Substitutions in a minibinder against a CYTH domain-containing protein from Desulfobacterales

Target sequence: MEQIETEVKYYITDINALRDKLVSLGAHPGKNLFEINIRFDDKNKSLFNNKSLLRLRKDEKSTMTFKAQPEKKDSRFKTLKEYEVEVSDFSTTCQILELLGFEKQQIYEKWRETLTLENTNFCIDKMPYGNFLEIEGSSEEIIKFTTLLGLEWKNRILLNYLEIFEILKKSLNLTFSDVTFYNFNNIKLDFSRFLPAVTSGDL

Starting minibinder: SETELEQVRDAVSRAFFESRDPTVMRVAEQLQELYNAMQQSEEAAAAAGGRGRRPPYSRELERELRRLQRELRREMERERRRRRR

Predicted complex (target, then binder):
Amino acid sequence: MEQIETEVKYYITDINALRDKLVSLGAHPGKNLFEINIRFDDKNKSLFNNKSLLRLRKDEKSTMTFKAQPEKKDSRFKTLKEYEVEVSDFSTTCQILELLGFEKQQIYEKWRETLTLENTNFCIDKMPYGNFLEIEGSSEEIIKFTTLLGLEWKNRILLNYLEIFEILKKSLNLTFSDVTFYNFNNIKLDFSRFLPAVTSGDL
Amino acid sequence: SETELEQVRDAVSRAFFESRDPTVMRVAEQLQELYNAMQQSEEAAAAAGGRGRRPPYSRELERELRRLQRELRREMERERRRRRR
């Protein structure tokens, strides 16, 4: 009935060490896939104003996702109601959304490798502005694996990648809105400089 | 090459964001699938101790990649000309 996504994100500087540690714990790696993500909204920015998100993603599959605020939140985690469906045709889905009054607002790219262990997903994401680990699972599993991976709880990030981008855009006076490797190619960026602005801290 | 693959990535993303033509999007999807397949092939070669030689099937993938790139350019140009009318 209701799908609740619970996750945290960590900034990662050594992907290979992280992957090796996950495999040593018994995680099963999947393919490393390039994702293209298009965020949609109407002309009035109604989804943004209601703290929701409509996204169409292309990797091996085409996936439409709607994310909304849950009725109950645990502020220690990023929690969202998620409605997700695989669609058979990316272009037709774009046409349907556009006919319904939605427009493409942003494109964002990443490389994603998903590893699974128990009921927990570990997504190693290479974003144009840095590399991250997302741990998605139950609250208990997220906390357990944070400790087992030697990650510090205070360094968890509860922002989505587009919210992080807006912080970067404002601080660096970026002139583009699309989060693409092309747009970041000539940007000198030490993401660790922004950790105080994006991490949640204790509690 | 790495530069050629980067140009493919950028062209695919541009097509997905800018185009409303189903034909352009279909070609972009095929190109992205091939781009992912080529990355999987390179990762497998690296894991096998990569000696700088590419497997024979990577040459076939490269030819298809260039074909799809040309097709994408043609279809995007057709879309642009149609919009100007």

All structures and changes in binding described here are a computational model's predictions, and none was measured.

Round 1. R9L+F17Y+E29I made the modelled interaction much weaker than that of the starting design, the first baseline. In binder helix 1, R9 had lain against target F34 and F181, whereas the shorter leucine reached only F34. Tyrosine at 17 kept the phenylalanine's contacts along the target's K104–I107 strand. In helix 2, isoleucine at 29 removed a negative charge near target D89 and traded contact with K58 for F90. The loss could not be assigned to any one substitution.

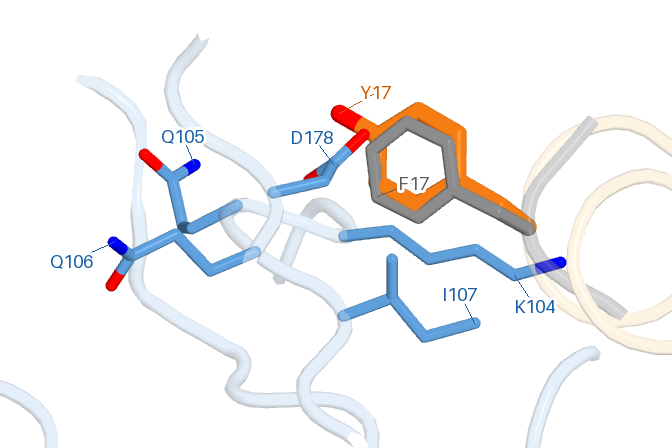
F17Y beside target K104–I107 and D178, with the old side chain gray, the new one orange and target residues blue. These views use one predicted model apiece and draw its polar contacts as dashes; the text follows the consensus of the predictions, so the two can differ.

Round 2. F16A+F17A+Q39M left the modelled interaction about the same. Removing the ring at 16 cost its packing against target I36, K58 and F90, though the backbone hydrogen bond to K104 survived. Alanine at 17 touched only I107, and methionine at 39, in helix 2, rested on target W111 as glutamine had. The contacts did not readily explain why losing so much nonpolar surface was tolerated. The baseline was kept.

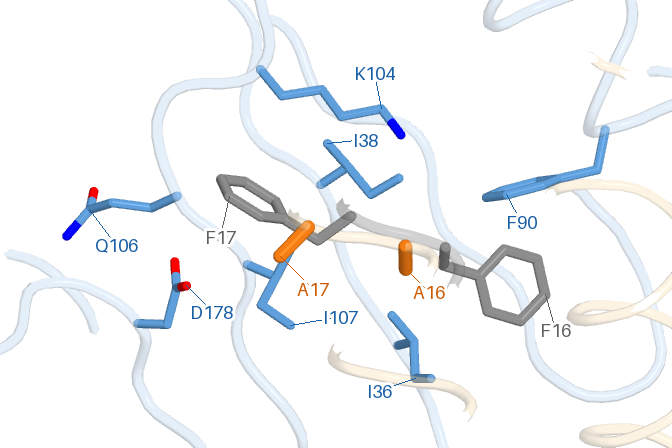
F16A and F17A with target I36, I38, F90, K104, Q106 and I107.

Round 3. V12G underperformed the baseline in silico. The valine in helix 1 had packed against I36 on a target strand, and glycine made no lasting contact. A salt bridge from binder R20 to target E98 also disappeared. Glycine both removes a hydrophobic side chain and makes the backbone more flexible, so the cost may have come from poorer packing, a less stable helix or both.

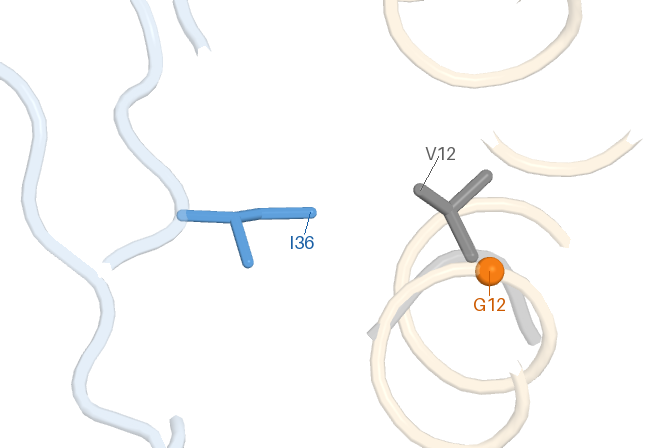
V12G opposite target I36.

Round 4. With D10Y+S13N+P22T, predicted binding was essentially unchanged. Tyrosine at 10 stayed against target Y182 and removed the aspartate's unfavorable approach to E109, while asparagine at 13 preserved the serine's hydrogen bond to E109. In helix 2, threonine at 22 settled against target S91 and Q95, which proline had only grazed. Binder R14 gained a salt bridge to D178, but R20 lost its own to E98 and R9 left F181. Gains and losses may have cancelled, and nothing was carried forward.

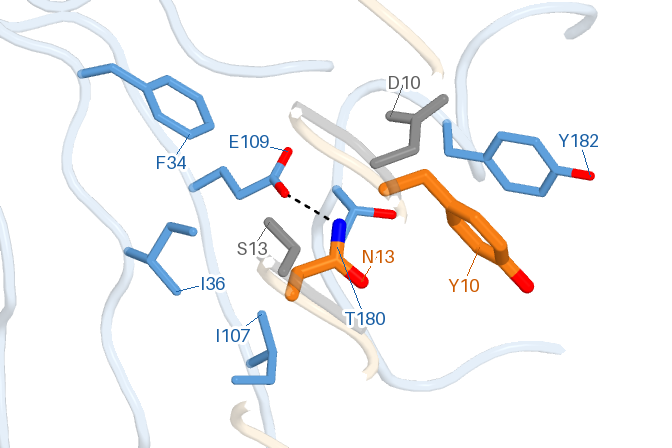
D10Y and S13N near target I36, I107, E109, T180 and Y182.

Round 5. F16W weakened the modelled interaction. Tryptophan met the same target residues as phenylalanine, I36, K58 and F90, and kept the backbone hydrogen bond to K104. Nearby, binder Q32 stopped packing against K58, while E29 formed a salt bridge to it. The contacts gave no clear cause, but the broader indole ring may have fitted this site less comfortably.

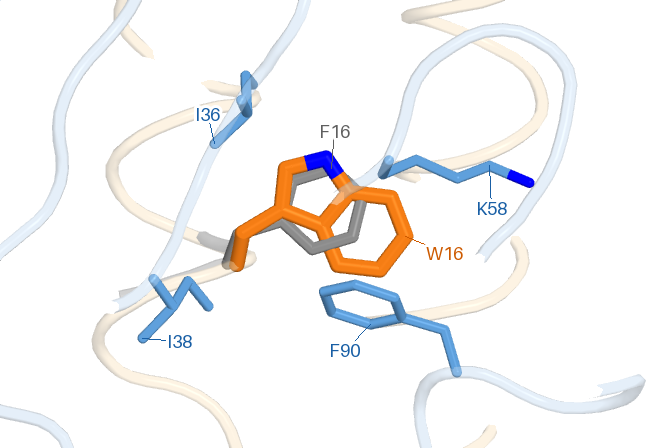
F16W among target I36, I38, K58 and F90.

Round 6. E33N performed on a par with the baseline in silico and was not kept. The glutamate in binder helix 2 had only brushed target K58, whereas asparagine formed a hydrogen bond to it. A new polar contact can add little when both partners must give up bonds to water to make it, which may have been the case here.

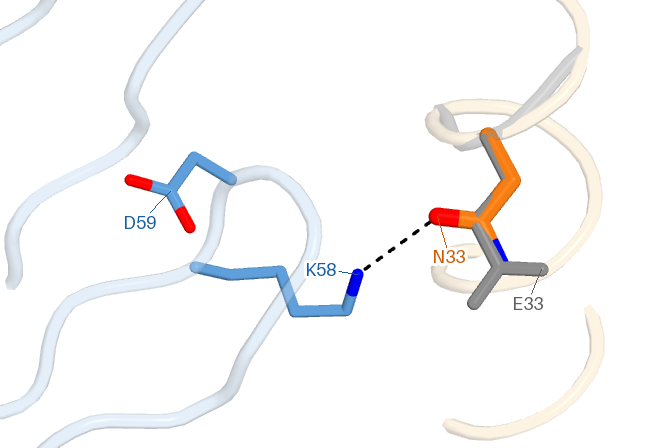
E33N next to target K58 and D59.

Round 7. S13P+F16M+Q40V left the modelled interaction far weaker. Proline at 13 lay against target I36, I107 and E109 but could not make the serine's hydrogen bond to E109. Methionine reproduced the contacts of F16. In helix 2, valine at 40 gave up the glutamine's packing on target K31 and its hydrogen bond to the N32 backbone. A proline within a helix was a plausible cause, although this combination did not isolate it.

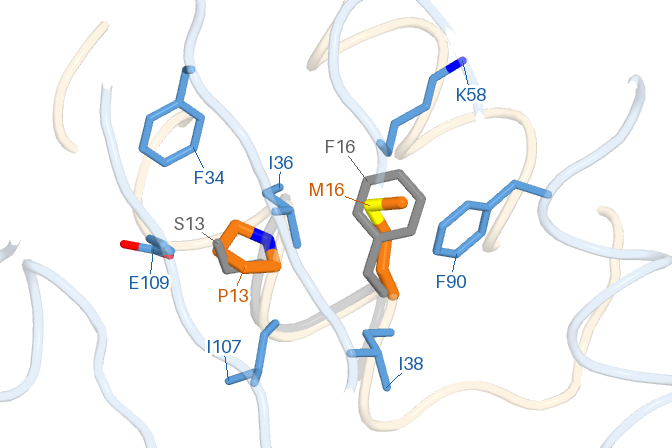
S13P and F16M with target I36, K58, F90, I107 and E109.

Round 8. V12P+F16V+P22A underperformed by a wide margin in silico, and the binder could not be placed on the target with confidence. In the baseline, V12 and F16 had both covered target I36, while P22 lay at the fringe near S91 and Q95. Proline lacks the backbone NH that a helix needs, and valine is a poor helix former, so helix 1 may have been distorted. No new contacts could be read to check this.

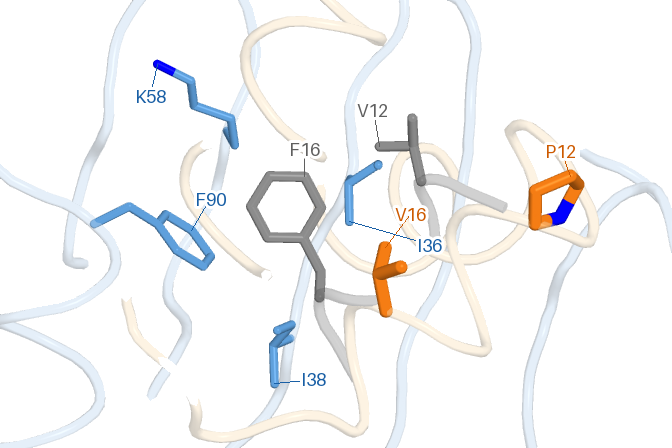
V12P and F16V, overlaid on the baseline's pose, with target I36, I38, K58 and F90.

Round 9. F16Y made no appreciable difference to the modelled interaction, and phenylalanine was retained. Tyrosine preserved the packing against target I36, K58 and F90, along with the backbone hydrogen bond to K104. Taken with round 5, this suggested that the site had room for an added hydroxyl but accommodated a fused double ring less well.

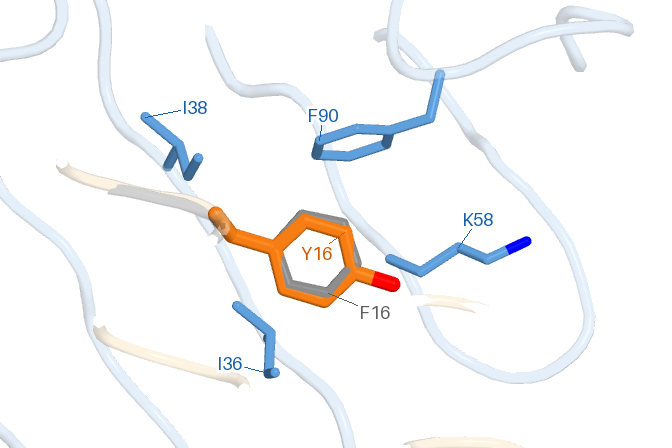
F16Y facing target I36, I38, K58 and F90.

Round 10. For V12S+F17D+E33G, predicted binding fell sharply, and no reliable bound arrangement emerged. Two hydrophobic side chains of helix 1, formerly against target I36 and the K104–I107 strand, had become polar or charged, and glycine had entered helix 2 near target K58. Burying an aspartate beside I107 would be costly, and all three replacements favor a helix only weakly. These were possible reasons, and the separate effects remained unknown.

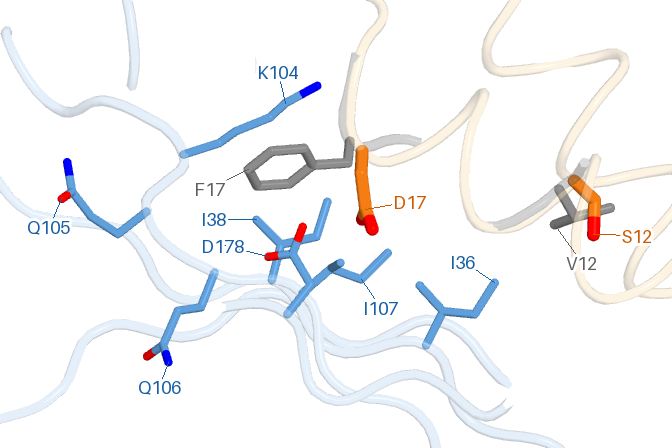
V12S and F17D, superimposed on the baseline's pose, near target I36 and K104–I107.

Round 11. S13P alone made the modelled interaction much weaker. The serine's hydrogen bond to target E109 gave way to proline contacts with I107 and T180. This substitution was therefore enough to produce a large loss like that of round 7. Since asparagine had kept the bond and been tolerated in round 4, position 13 appeared to need a hydrogen-bond donor, an undisturbed helix or both.

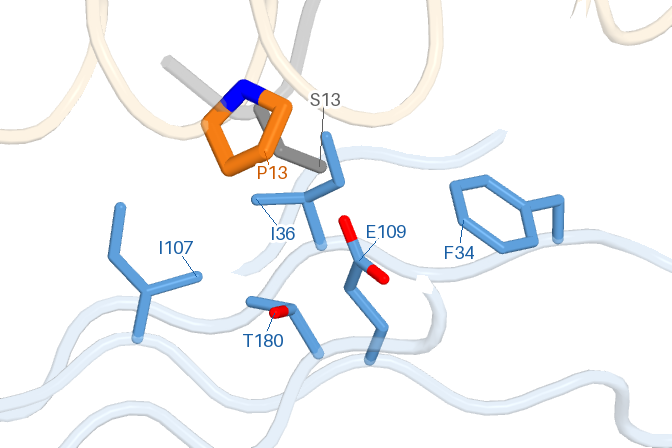
S13P with target F34, I36, I107, E109 and T180.

Round 12. S19I fell far short of the baseline in silico. The serine, in the loop following helix 1, had made a hydrogen bond to target K104 through its backbone, and with isoleucine only a marginal contact remained. Because the lost bond belonged to the main chain, the effect was probably indirect: a bulky, β-branched residue may have disfavored the loop shape that presented it.

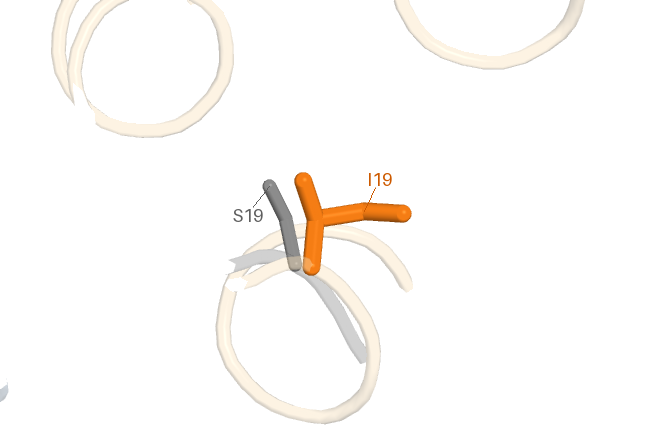
S19I, with no target residue near enough to be drawn.

Round 13. E43Q neither strengthened nor weakened the modelled interaction appreciably, so the baseline stood. The glutamate in binder helix 2 had made a hydrogen bond to N32 in a target loop, and glutamine simply rested against that residue. Binder E29 also gained contacts with target K58 and F90. A negative charge at 43 seemed dispensable.

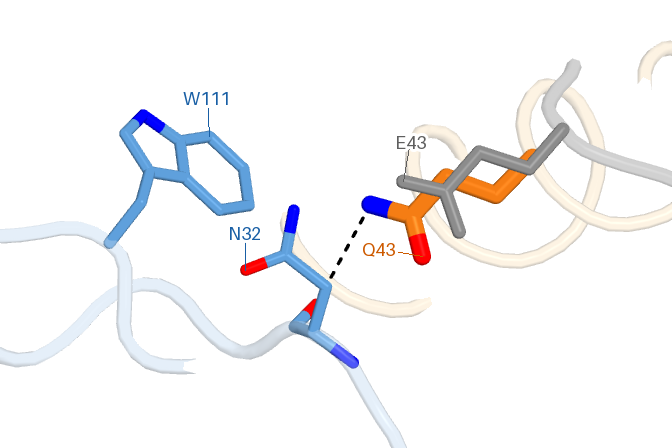
E43Q near target N32 and W111.

Round 14. F17Y on its own underperformed in silico. Tyrosine still lay along target K104, Q106 and I107 and gained a backbone hydrogen bond to K104, but it lost the contact with Q105. The added hydroxyl may have been awkward to fit or to strip of water against this strand. The substitution could have contributed to the larger loss in round 1, and it contrasted with the harmless identical exchange at neighboring position 16.

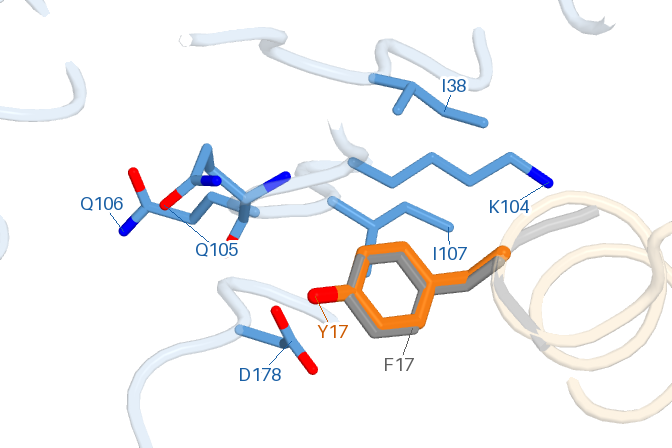
F17Y alongside target I38, K104–I107 and D178.

Round 15. Q32F strengthened the modelled interaction and gave a new baseline. The glutamine in binder helix 2 had packed against target I36 and K58 and made hydrogen bonds to the backbones of F34 and K58. Phenylalanine gave up those bonds and spread across F34, I36, K58 and D59. Covering these hydrophobic strand residues and the aliphatic stem of the lysine was apparently worth more than the polar contacts. The gain came even though binder N36 lost its hydrogen bond to the F34 backbone and V12 lost contact with I36, hinting that valine's value in round 3 had lain partly in supporting its helix.

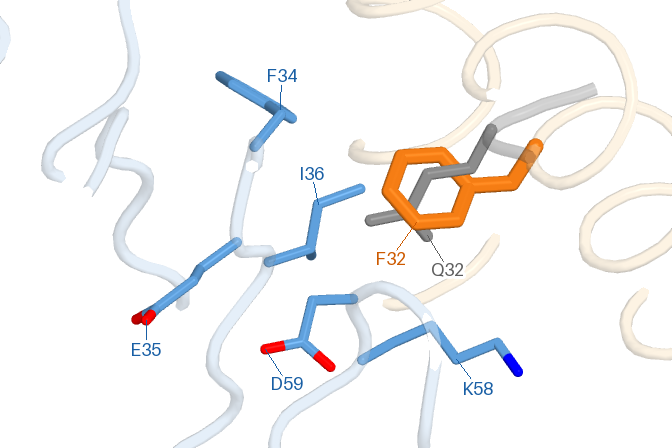
Q32F against target F34, E35, I36, K58 and D59.

Round 16. F17L+N36Q+E43Q outperformed the Q32F baseline in silico, and all three substitutions were carried forward. Leucine at 17 made a more compact contact, confined to target Q106 and I107. In helix 2, asparagine at 36 had scarcely reached target D59, whereas the longer glutamine packed against L33 and F34 and made hydrogen bonds to the backbones of F34 and D59. Glutamine at 43 bonded to the backbone of target N32. Elsewhere, binder V12 returned to I36, F16 reached I38 and E33 formed a salt bridge with K58, while the R20–E98 bridge was lost. The reach of Q36 was an attractive explanation, and E43Q had been neutral on the earlier baseline, but neither N36Q nor F17L was tested alone.

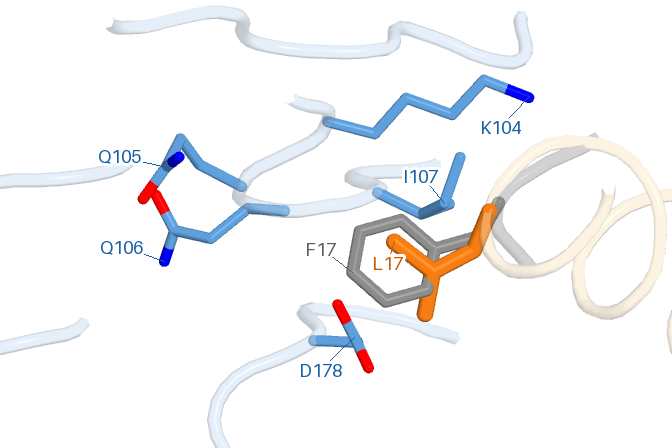
F17L beside target K104–I107 and D178.

Round 17. E33D left the modelled interaction much as it was and was not adopted. Aspartate, though shorter by a methylene, retained the glutamate's salt bridge to target K58. The flexible lysine could presumably adjust to either length, in keeping with the tolerance of this binder position in round 6.

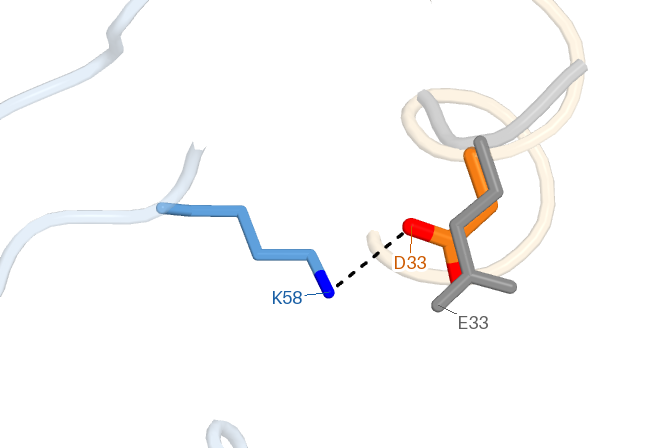
E33D opposite target K58.

Round 18. E29D+Q39M+R53G roughly matched the baseline in silico and did not replace it. Aspartate at 29 kept the salt bridge to target K58 and stayed clear of the like-charged D89, but lost the glutamate's packing on F90. The salt bridge from binder R26 to D89 also went. Methionine at 39 again lay against target W111, and loop position 53 had no persistent target contact as arginine or glycine. Relieved repulsion may have offset the lost contacts.

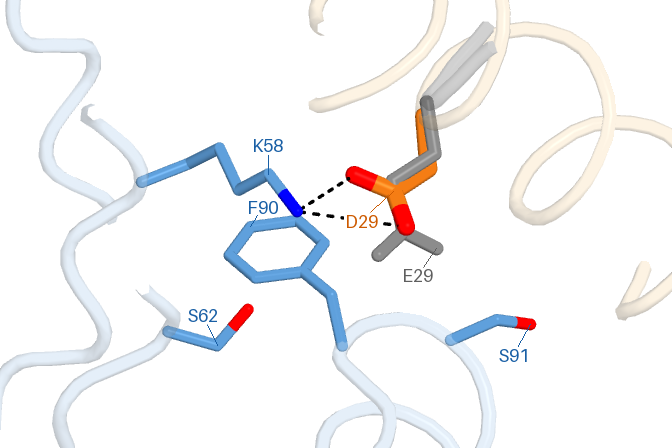
E29D with target K58, S62, F90 and S91.

The best design overall was the baseline from round 16, carrying F17L+Q32F+N36Q+E43Q. Its predicted binding was far stronger than that of the starting design, and its interface was modelled with confidence.

Final minibinder: SETELEQVRDAVSRAFLESRDPTVMRVAEQLFELYQAMQQSEQAAAAAGGRGRRPPYSRELERELRRLQRELRREMERERRRRRR

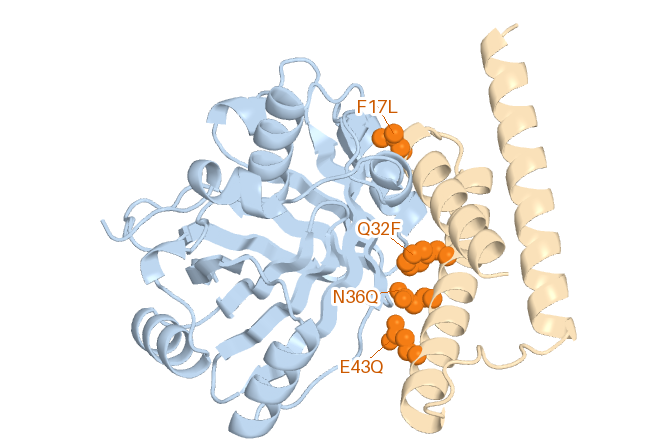
The whole final complex, with the target pale blue, the binder pale orange and side chains that differ from the start as orange spheres.

The predictions favored a binder that covered the target's hydrophobic patch of F34, I36, I38 and F90 and paired with the polar groups around it. The clearest single gain came from phenylalanine at binder position 32. Valine at 12 and phenylalanine or tyrosine at 16 covered the same patch, although the tolerated alanines of round 2 left the need for rings at 16 and 17 in doubt. Leucine at 17 against target I107 and glutamines at 36 and 43 bonding to target backbone were favored as a set. Position 13 suited a small hydrogen-bond donor facing target E109, and serine at 19 supported the loop's bond to K104. Acidic residues at 29 and 33 paired with target K58, but their length seemed to matter little, and the charge at 33 was dispensable in the starting design.

The predictions argued against proline in helix 1, glycine at 12, tryptophan at 16, tyrosine at 17 and isoleucine at 19, and against a combination that put polar residues at 12 and 17 and glycine at 33.